Antibody Fv design against an RNA-binding protein from Negativicoccus succinicivorans

The target is an RNA-binding protein from Negativicoccus succinicivorans, or possibly one domain of it. The site is a largely helical surface that mixes charged and hydrophobic side chains.

Target sequence: MLTNQQKKFLQKLAMNIDPVVQIGKNGLEDTVIESARKAIAKRELIKVKIHQNSPAEKEETMNVLASALHAEKVQQIGGTGVFFRAKEKDSKIELPES

Starting design: VH: QITLKESGPTLVKPTQTLTLTCTFSGFSLTNEHIEVSWIRQPPGKALEWLASIHAYIPNSNNPSLKSRLTVTKDTSKNQVVLTMTNMDPVDTATYYCARSNFIGRLSFTFDIWGQGTLVTVSS VL: DIQMTQSPSSLSTSVGDRVTITCRASQDIYDYLAWYQQKPGKAPKLLIYATSNLQSGVASRFSGSGSGTDFTFTISSLQPEDVATYFCQQGLTRPLTFGQGTKLEIK

In silico complex, binder last:
């Protein structure tokens, strides 16, 4: 899928974006998934913040969200995750080739 | 080969509780890419999504049915169970269980269906 | 809840004709739209997902297009085995909702 160089590039871009979605104690509720799906369809690269208590719960939530978005999990640091899904046409984010 | 099959009573009296079991093979609900859903279709009418169950996402029930629905899973038996209380003649429908592949654009779509079971609610 | 309205409710046409069915969502659903075929006494069969993507094993005469609130399903050349009811379904958010169907018959 994404190379390590491509992930690093996306991580650098993500440094300057704000979380578009907050995930609270109740996890991936329908409204949260809906908001994230709308956001990634428009932006290709999104950041998400999770407020769950355990590291294992955070990781599971991030993995499920990546599946729900059909996206690559580019980065996860604590409760912050970065997700990428390129548009099929007219992508705004140009990935490095290697 | 991936299959799903609905089982349970085909005739229920009004006010009784319906319990349907979906038994599936060829996949597991421990897989974060998979979701199993219950969908019904009254004779001659549109499909109605009832509930979905996933390994990690909270269960989701159609709010139009309020607290009448409970969906549970037994991952070791590859089963999902639908319980629906206070049945009424308007709940007469074919009940399907279906799989969705919870990957991107396919998520919340139903790629494999059981054959369905007709449940009649009548005195 | 997102209402899905299909048009027409029924359609009778000839083998070889081009068939067009439309589906309108009550709000923007982006590209999260699927089409199903259902033959009498059978479960629905997924034909198209994400508006325009053909499910594996589905004939190339089926296609989909649209975005936002207005979507179109097309059969380029109707075949006898295509007699069925066709449903759209929004997949943006729960409760997941279906169109009421279009019954397709051959004259």
């Amino acid at each position: 899928m994404l190379t390590n160089q491509q992930k690093k590039f996306l991580q650098k871009l993500a440094m300057n974006i704000d979380p578009v979605v907050q995930i609270g104690k109740n996890g991936l509720e329908d409204t949260v998934i809906e908001s994230a799906r709308k956001a990634i369809a428009k932006r290709e690269l999104i950041k998400v913040k999770i407020h769950q208590n355990s590291p294992a719960e955070k990781e599971e939530t991030m993995n499920v969200l990546a599946s729900a978005l059909h996206a690559e999990k580019v980065q996860q640091i604590g409760g912050t995750g970065v997700f990428f899904r390129a548009k099929e046409k007219d992508s705004k984010i140009e990935l490095p080739e290697s | 080969q991936i299959t799903l099959k609905e089982s349970g009573p085909t005739l229920v009296k009004p006010t009784q509780t319906l319990t349907l079991t979906c038994t599936f093979s060829g996949f597991s609900l421990t897989n974060e890419h998979i979701e199993v859903s219950w969908i019904r279709q009254p004779p001659g009418k549109a499909l109605e999504w009832l509930a979905s169950i996933h390994a990690y996402i909270p269960n989701s029930n159609n709010p139009s049915l309020k607290s009448r629905l409970t969906v549970t899973k037994d991952t070791s038996k590859n089963q999902v169970v639908l319980t629906m209380t206070n049945m009424d003649p308007v709940d007469t429908a074919t009940y399907y269980c279906a799989r969705s592949n919870f990957i991107g654009r396919l998520s919340f779509t139903f790629d494999i269906w059981g054959q369905g079971t007709l449940v009649t609610v009548s005195s | 809840d997102i209402q899905m309205t299909q048009s027409p409710s029924s359609l009778s046409t000839s083998v070889g004709d081009r068939v067009t069915i439309t589906c309108r969502a009550s709000q923007d659903i982006y590209d999260y739209l699927a089409w199903y075929q259902q033959k009498p006494g059978k479960a629905p069969k997924l034909l198209i997902y994400a508006t325009s993507n053909l499910q594996s094993g589905v004939a190339s005469r089926f296609s989909g297009s649209g975005s936002g609130t207005d979507f179109t399903f097309t059969i380029s050349s109707l075949q006898p085995e295509d007699v069925a009811t066709y449903f759209c379904q929004q997949g943006l958010t729960r409760p997941l909702t279906f169109g009421q169907g279009t019954k397709l018959e051959i004259k």

One helical stretch of the site carries target D30, I33, E34, R37 and K38. Another carries E60, V64, S67 and A68, with H70 in the following loop and R85 on a strand. Binder residues are marked VH or VL and are numbered sequentially along each chain. All structures and shifts in binding described here are computed predictions, and none is confirmed by measurement. Each candidate is built from the best design so far, which at first is the starting design.

When T to N at VL position 93 is applied, binding is predicted to weaken. In CDR-L3, VL T93 hydrogen bonds to target E34 and rests against it. Asparagine can also form hydrogen bonds, but the candidate has no reliable modelled pose, so threonine's compact, branched shape may matter too. The threonine stays.

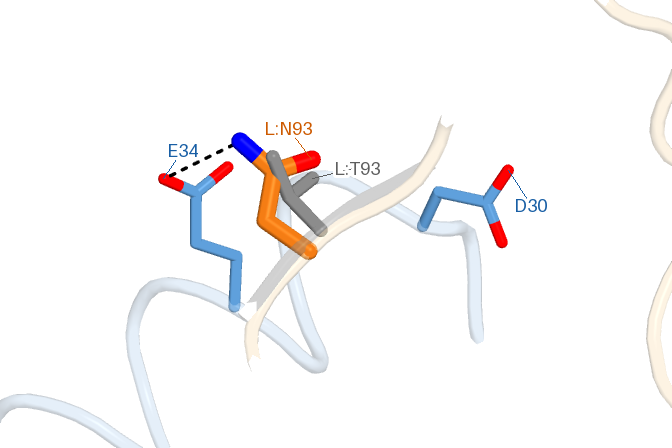
T to N at VL position 93, with the old side chain in gray, the new one in orange and target D30 and E34 in blue. The close-ups each come from a single predicted structure, whose polar contacts are dashed; the discussion ignores those that don't recur across predictions.

If the binder undergoes F to L at VH position 102, its complex is expected to form less readily. VH F102, in CDR-H3, lies against target A68, whereas the leucine candidate cannot be placed with confidence. A broad ring may cover the small alanine better than leucine does, and the phenylalanine is kept.

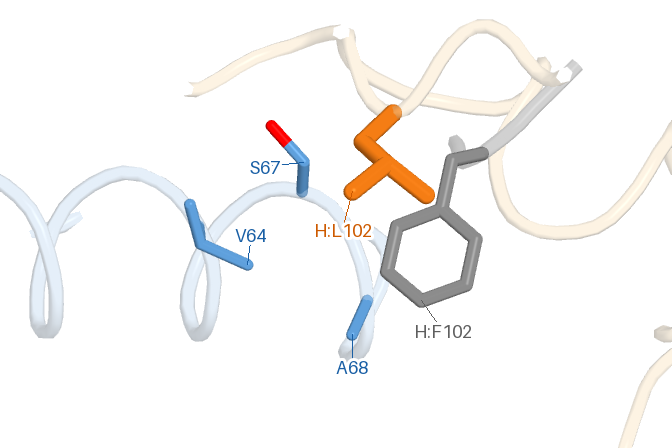
F to L at VH position 102, with target V64, S67 and A68.

The candidate with R to N at VL position 94 is predicted to bind less tightly than the best design so far. VL R94, in CDR-L3, lies against target D30 and forms a salt bridge with it. Asparagine is shorter and uncharged, and its pose is uncertain. Loss of the charge pair is the likely cost, and the change is dropped.

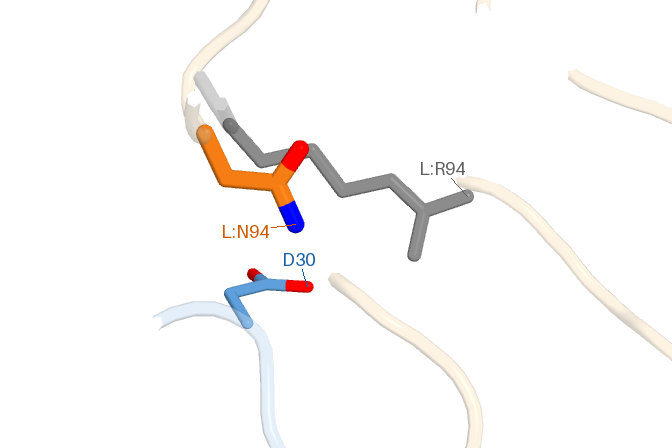
R to N at VL position 94, overlaid on the earlier design's pose, with target D30.

Taken alone, F to I at VH position 108 is expected to loosen binding. VH F108 of CDR-H3 sits against target I33 and R37, where a flat ring can suit both a hydrophobic side chain and an arginine. Isoleucine gives no dependable pose, which suggests that hydrophobicity alone is not enough. The change is not kept.

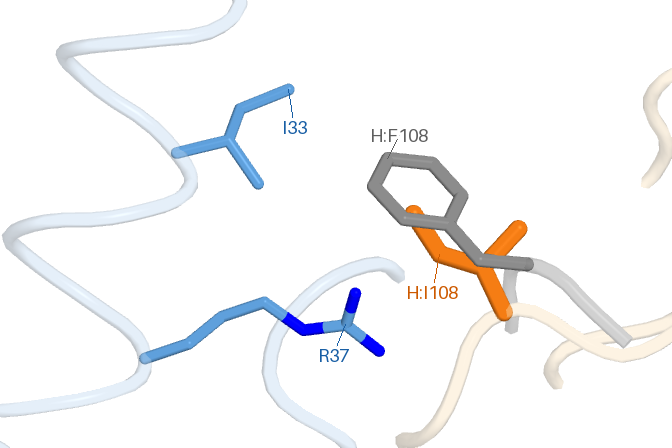
F to I at VH position 108, overlaid on the earlier design's pose, with target I33 and R37.

When Y to R at VL position 32 is applied, the modelled hold on the target weakens. VL Y32, in CDR-L1, leans on target R37 and hydrogen bonds to its backbone. The arginine candidate has no clear placement. It gives up the phenol ring and may also crowd positive charges together, so the tyrosine stays.

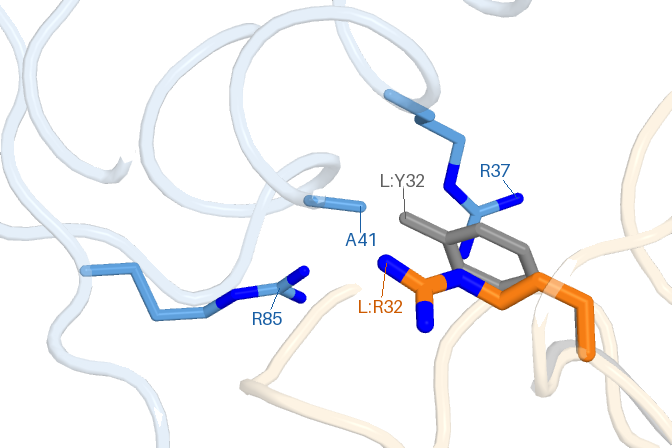
Y to R at VL position 32, overlaid on the earlier design's pose, with target R37, A41 and R85.

If the binder takes F to V at VH position 108, the complex is predicted to form less readily. Valine's contacts cannot be assigned, but like isoleucine it probably fails to span target I33 and R37 as the ring does. The starting design remains the best design so far.

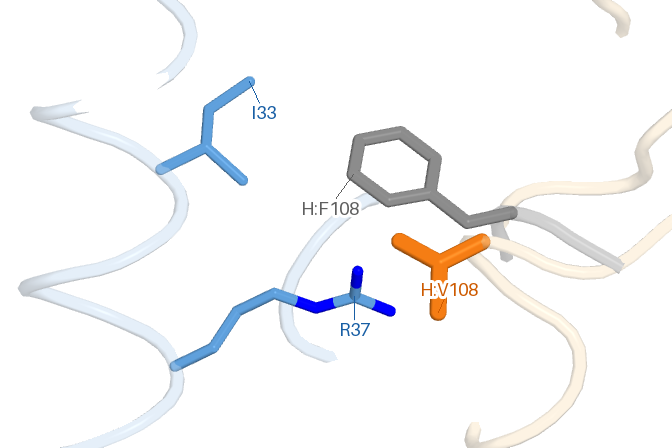
F to V at VH position 108, overlaid on the earlier design's pose, with target I33 and R37.

The candidate with Y to D at VL position 32 is computed to bind less tightly. An acid might seem a natural partner for target R37, yet no trustworthy pose emerges. Tyrosine both touches that residue and reaches its backbone, and a short carboxylate probably cannot do the same. The change is discarded.

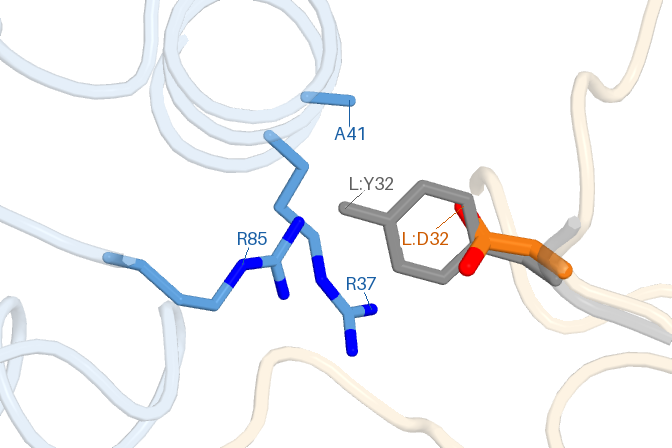
Y to D at VL position 32, overlaid on the earlier design's pose, with target R37, A41 and R85.

On its own, Y to W at VL position 32 lowers the predicted affinity. Tryptophan keeps an aromatic surface, but it is larger and holds its hydrogen bond donor in a different place. Its pose is unresolved, and the inference is that the fit against target R37 depends on tyrosine's particular geometry. VL Y32 is retained.

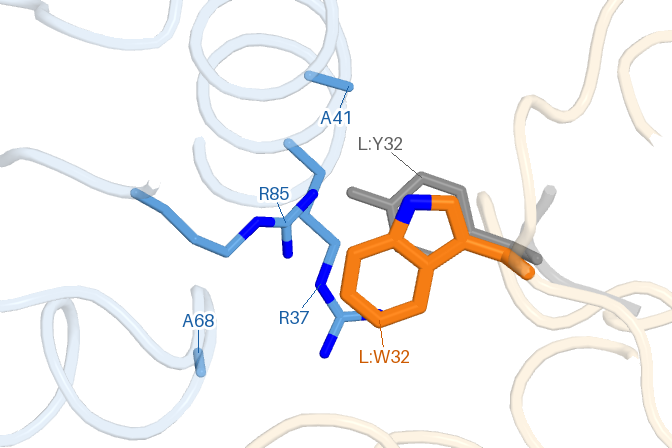
Y to W at VL position 32, with target R37, A41, A68 and R85.

When I to V at VH position 103 is applied, binding is expected to persist about unchanged. VH I103 in CDR-H3 only grazes target S67 and H70, and valine makes no consistent contact. Elsewhere, the hydrogen bond between the backbones of VH G104 and target S67 is lost, while target H70 gains a hydrogen bond from VH S107 and contact with VL Y32. These shifts may offset one another, and the change is not carried forward.

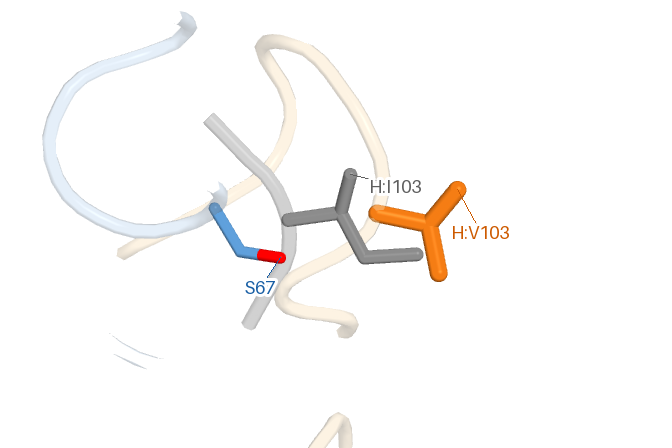
I to V at VH position 103, with the old binder overlaid on the new pose and target S67 drawn.

If the binder undergoes S to M at VH position 107, the complex is predicted to form about as readily. VH S107, in CDR-H3, hydrogen bonds to target R37 and the backbone of A68, and methionine instead packs against both residues. VH F102 gains contact with target I33, and the VL L92 backbone gains a hydrogen bond to target R37, while VH H54 loses contact with target V64. Packing seems able to stand in for the polar contacts, but without net gain, so the serine stays.

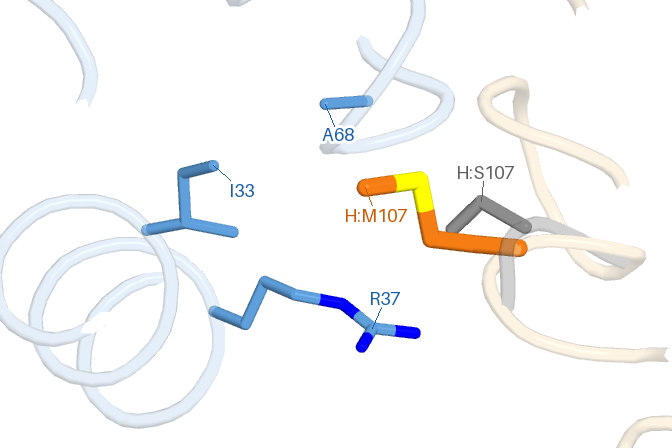
S to M at VH position 107, with target I33, R37 and A68.

The candidate with S to L at VH position 60 is predicted to bind less tightly. VH S60, in CDR-H2, hydrogen bonds to target D30, and the leucine candidate has no well-defined pose. A bulkier, nonpolar side chain probably makes a poor neighbor for the carboxylate. The change is dropped.

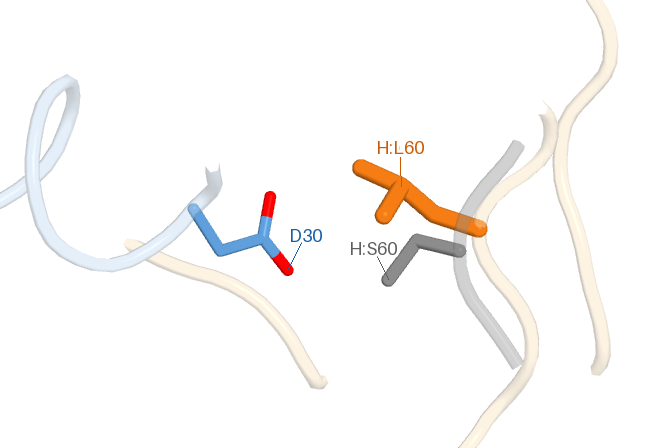
S to L at VH position 60, with target D30.

Taken alone, F to K at VH position 108 is expected to weaken binding. Lysine cannot be placed reliably. As with the other replacements here, the ring against target I33 and R37 is gone, and a positive charge near that arginine may add to the cost. VH F108 is kept.

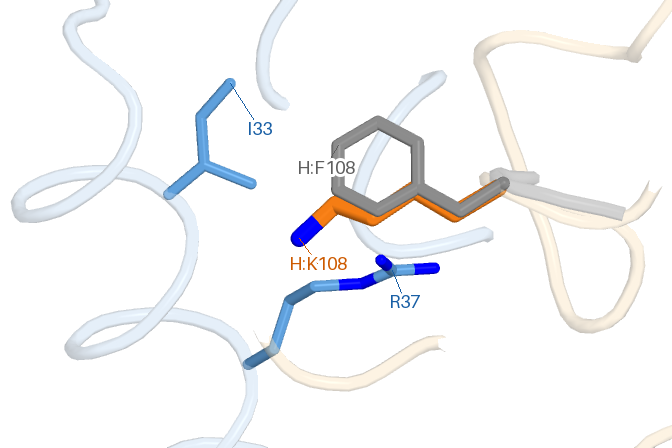
F to K at VH position 108, overlaid on the earlier design's pose, with target I33 and R37.

When S to E at VH position 107 is applied, predicted binding weakens. Glutamate could in principle pair with target R37, but it cannot donate a hydrogen bond to the A68 backbone as serine can, and its pose is uncertain. Since methionine is tolerated, a partly buried charge is a likelier problem than size. The change is set aside.

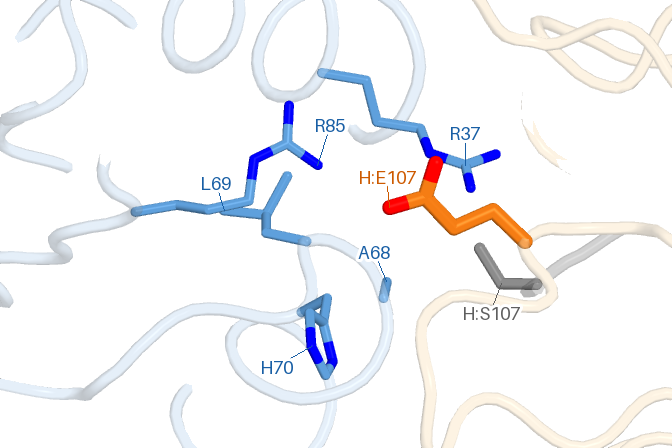
S to E at VH position 107, overlaid on the earlier design's pose, with target R37, A68, L69, H70 and R85.

If the binder takes Y to Q at VL position 32, the complex is expected to form less readily. Glutamine offers hydrogen bonding without a ring and yields no convincing pose. Together with arginine, aspartate and tryptophan, it suggests that target R37 is best met by tyrosine's ring and hydroxyl together. The starting design is still the best design so far.

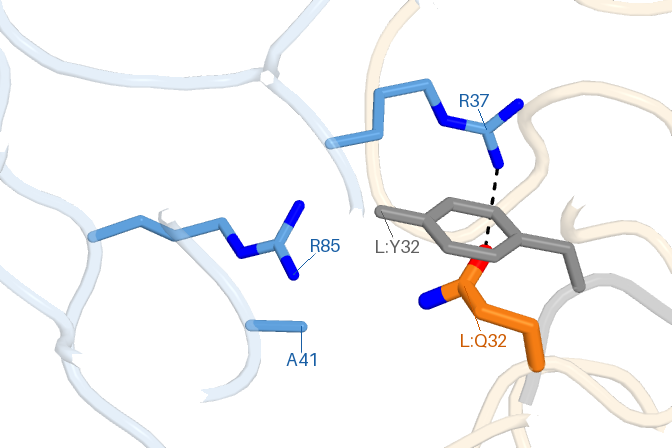
Y to Q at VL position 32, with target R37, A41 and R85.

The candidate with R to G at VH position 105 is predicted to bind far more tightly. VH R105, in CDR-H3, rests on target E88 and forms a salt bridge with it, but also sits close to the positive target R85. Glycine gives up all of this and only brushes target H70. VH S107 gains hydrogen bonds to target H70 through its side chain and backbone, and VH H33 settles against target S67. The backbone bond from VH G104 to target S67 is lost, as is the contact of VL Y30 with target K42. Relief of charge repulsion, perhaps helped by glycine's backbone freedom, appears to outweigh the lost salt bridge. This candidate becomes the best design so far.

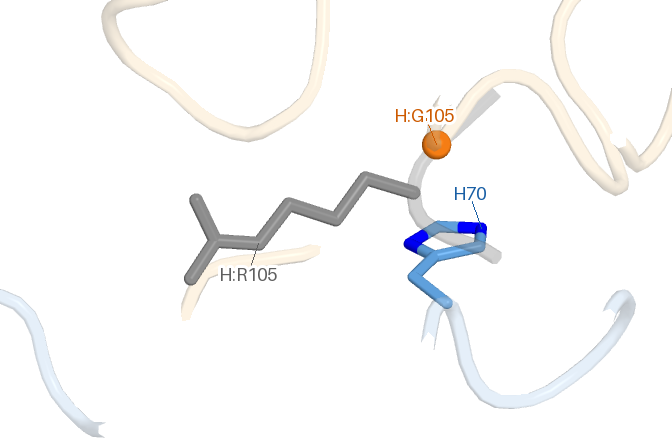
R to G at VH position 105, with the old binder overlaid on the new pose and target H70 drawn.

As the only change to that design, R to V at VL position 94 is expected to make binding far weaker. Valine cannot keep the salt bridge with target D30, and the candidate has no reliable pose. With both a polar and a nonpolar replacement faring worse, arginine's charge and reach are probably what count. VL R94 stays.

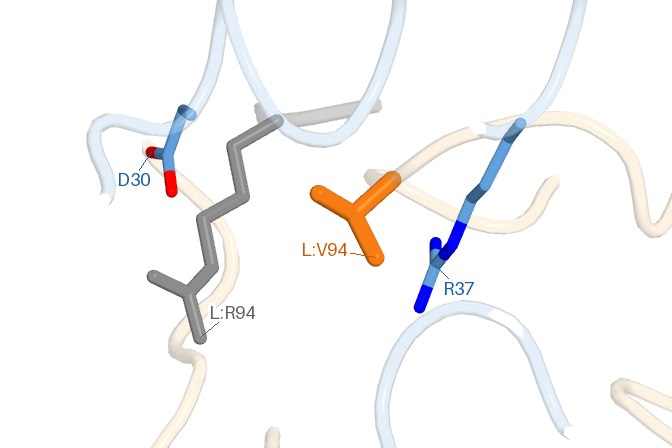
R to V at VL position 94, with target D30 and R37.

When L to F at VL position 92 is applied, binding is predicted to strengthen. VL L92, in CDR-L3, touches target K38 and hydrogen bonds through its backbone to target R37. Phenylalanine keeps both contacts and extends the packing to target E34 and R37, plausibly because its ring covers the carbon stems of these charged side chains. In CDR-H2, VH Y56 gains contact with target E57, and VH P58 with target E29. Lost are the packing of VH H33 on target S67, the bond from VH S60 to target D30 and the backbone bond from VH S107 to target H70. The change joins VH G105 in the best design so far.

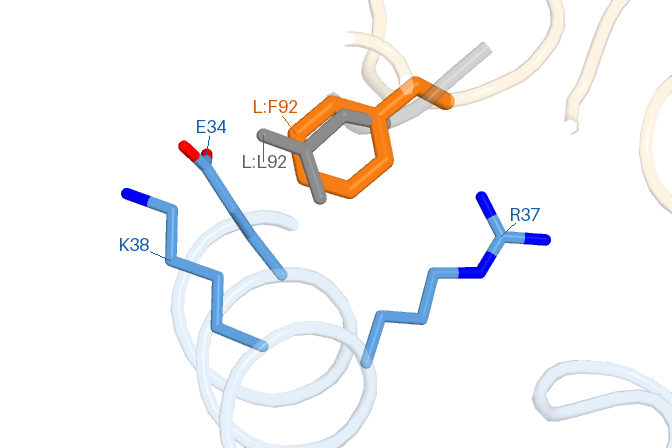
L to F at VL position 92, with target E34, R37 and K38.

If the binder undergoes G to K at VL position 91, the complex is predicted to form far less readily. VL G91, in CDR-L3, hydrogen bonds through its backbone to target R37. Lysine keeps that bond and adds one to target H70, but brings its positive charge close to target R37. VH F102 also shifts from target S67 and A68 onto V64, which loses its contact with VH Y56. Repulsion and disturbed packing probably outweigh the new bond, and the glycine is kept.

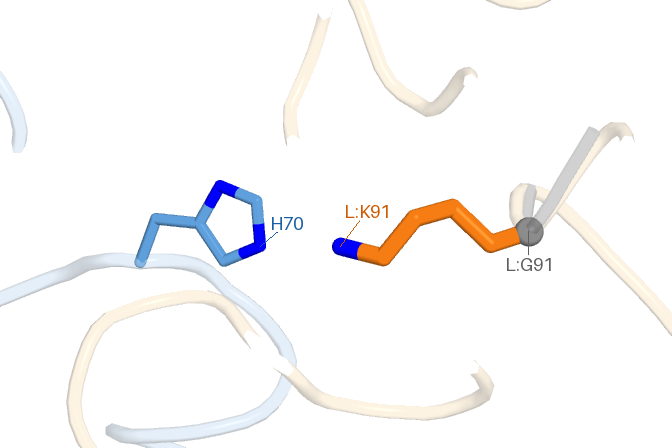
G to K at VL position 91, with target H70.

The best design overall carries R to G at VH position 105 and L to F at VL position 92. It is predicted to bind far better than the starting design, and its interface is modelled with confidence.

Final design: VH: QITLKESGPTLVKPTQTLTLTCTFSGFSLTNEHIEVSWIRQPPGKALEWLASIHAYIPNSNNPSLKSRLTVTKDTSKNQVVLTMTNMDPVDTATYYCARSNFIGGLSFTFDIWGQGTLVTVSS VL: DIQMTQSPSSLSTSVGDRVTITCRASQDIYDYLAWYQQKPGKAPKLLIYATSNLQSGVASRFSGSGSGTDFTFTISSLQPEDVATYFCQQGFTRPLTFGQGTKLEIK

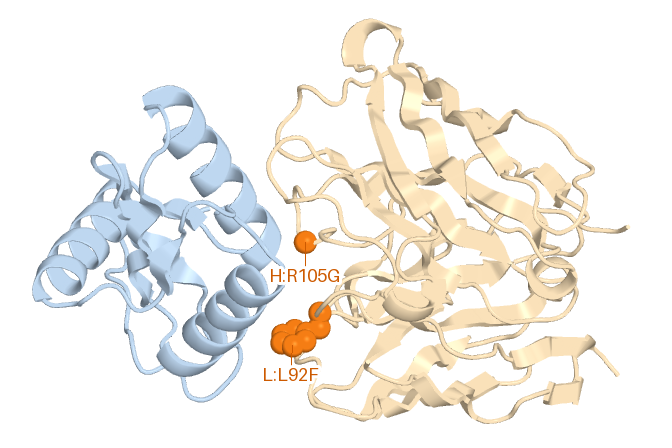
The whole final complex, with the target in pale blue, the binder in pale orange and the changes at VH position 105 and VL position 92 as orange spheres.

The predictions favor a binder that surrounds target R37 with aromatic rings and uncharged hydrogen bonding groups. The rings are phenylalanine at VH position 108, tyrosine at VL position 32 and phenylalanine at VL position 92. Hydrogen bonds come from the backbones of VL G91 and F92 and from VH S107, where methionine also serves. On the acidic part of that helix, the predictions favor VL R94 opposite target D30 and VL T93 opposite target E34. On the other helix they favor the ring of VH F102 over target S67 and A68. VH H54, Y56 and I57 cover target V64, and VL D31 pairs with target R85, although no candidate tests these positions.

The predictions disfavor positive side chains close to target R37 or R85, and glycine does far better than the basic alternative at both VH position 105 and VL position 91. They also disfavor replacing the interface rings tested here, removing the positive charge opposite target D30, and placing leucine at VH position 60 or glutamate at VH position 107. Neither acid tried near target R37 helps, so shape appears to count for more there than opposite charge.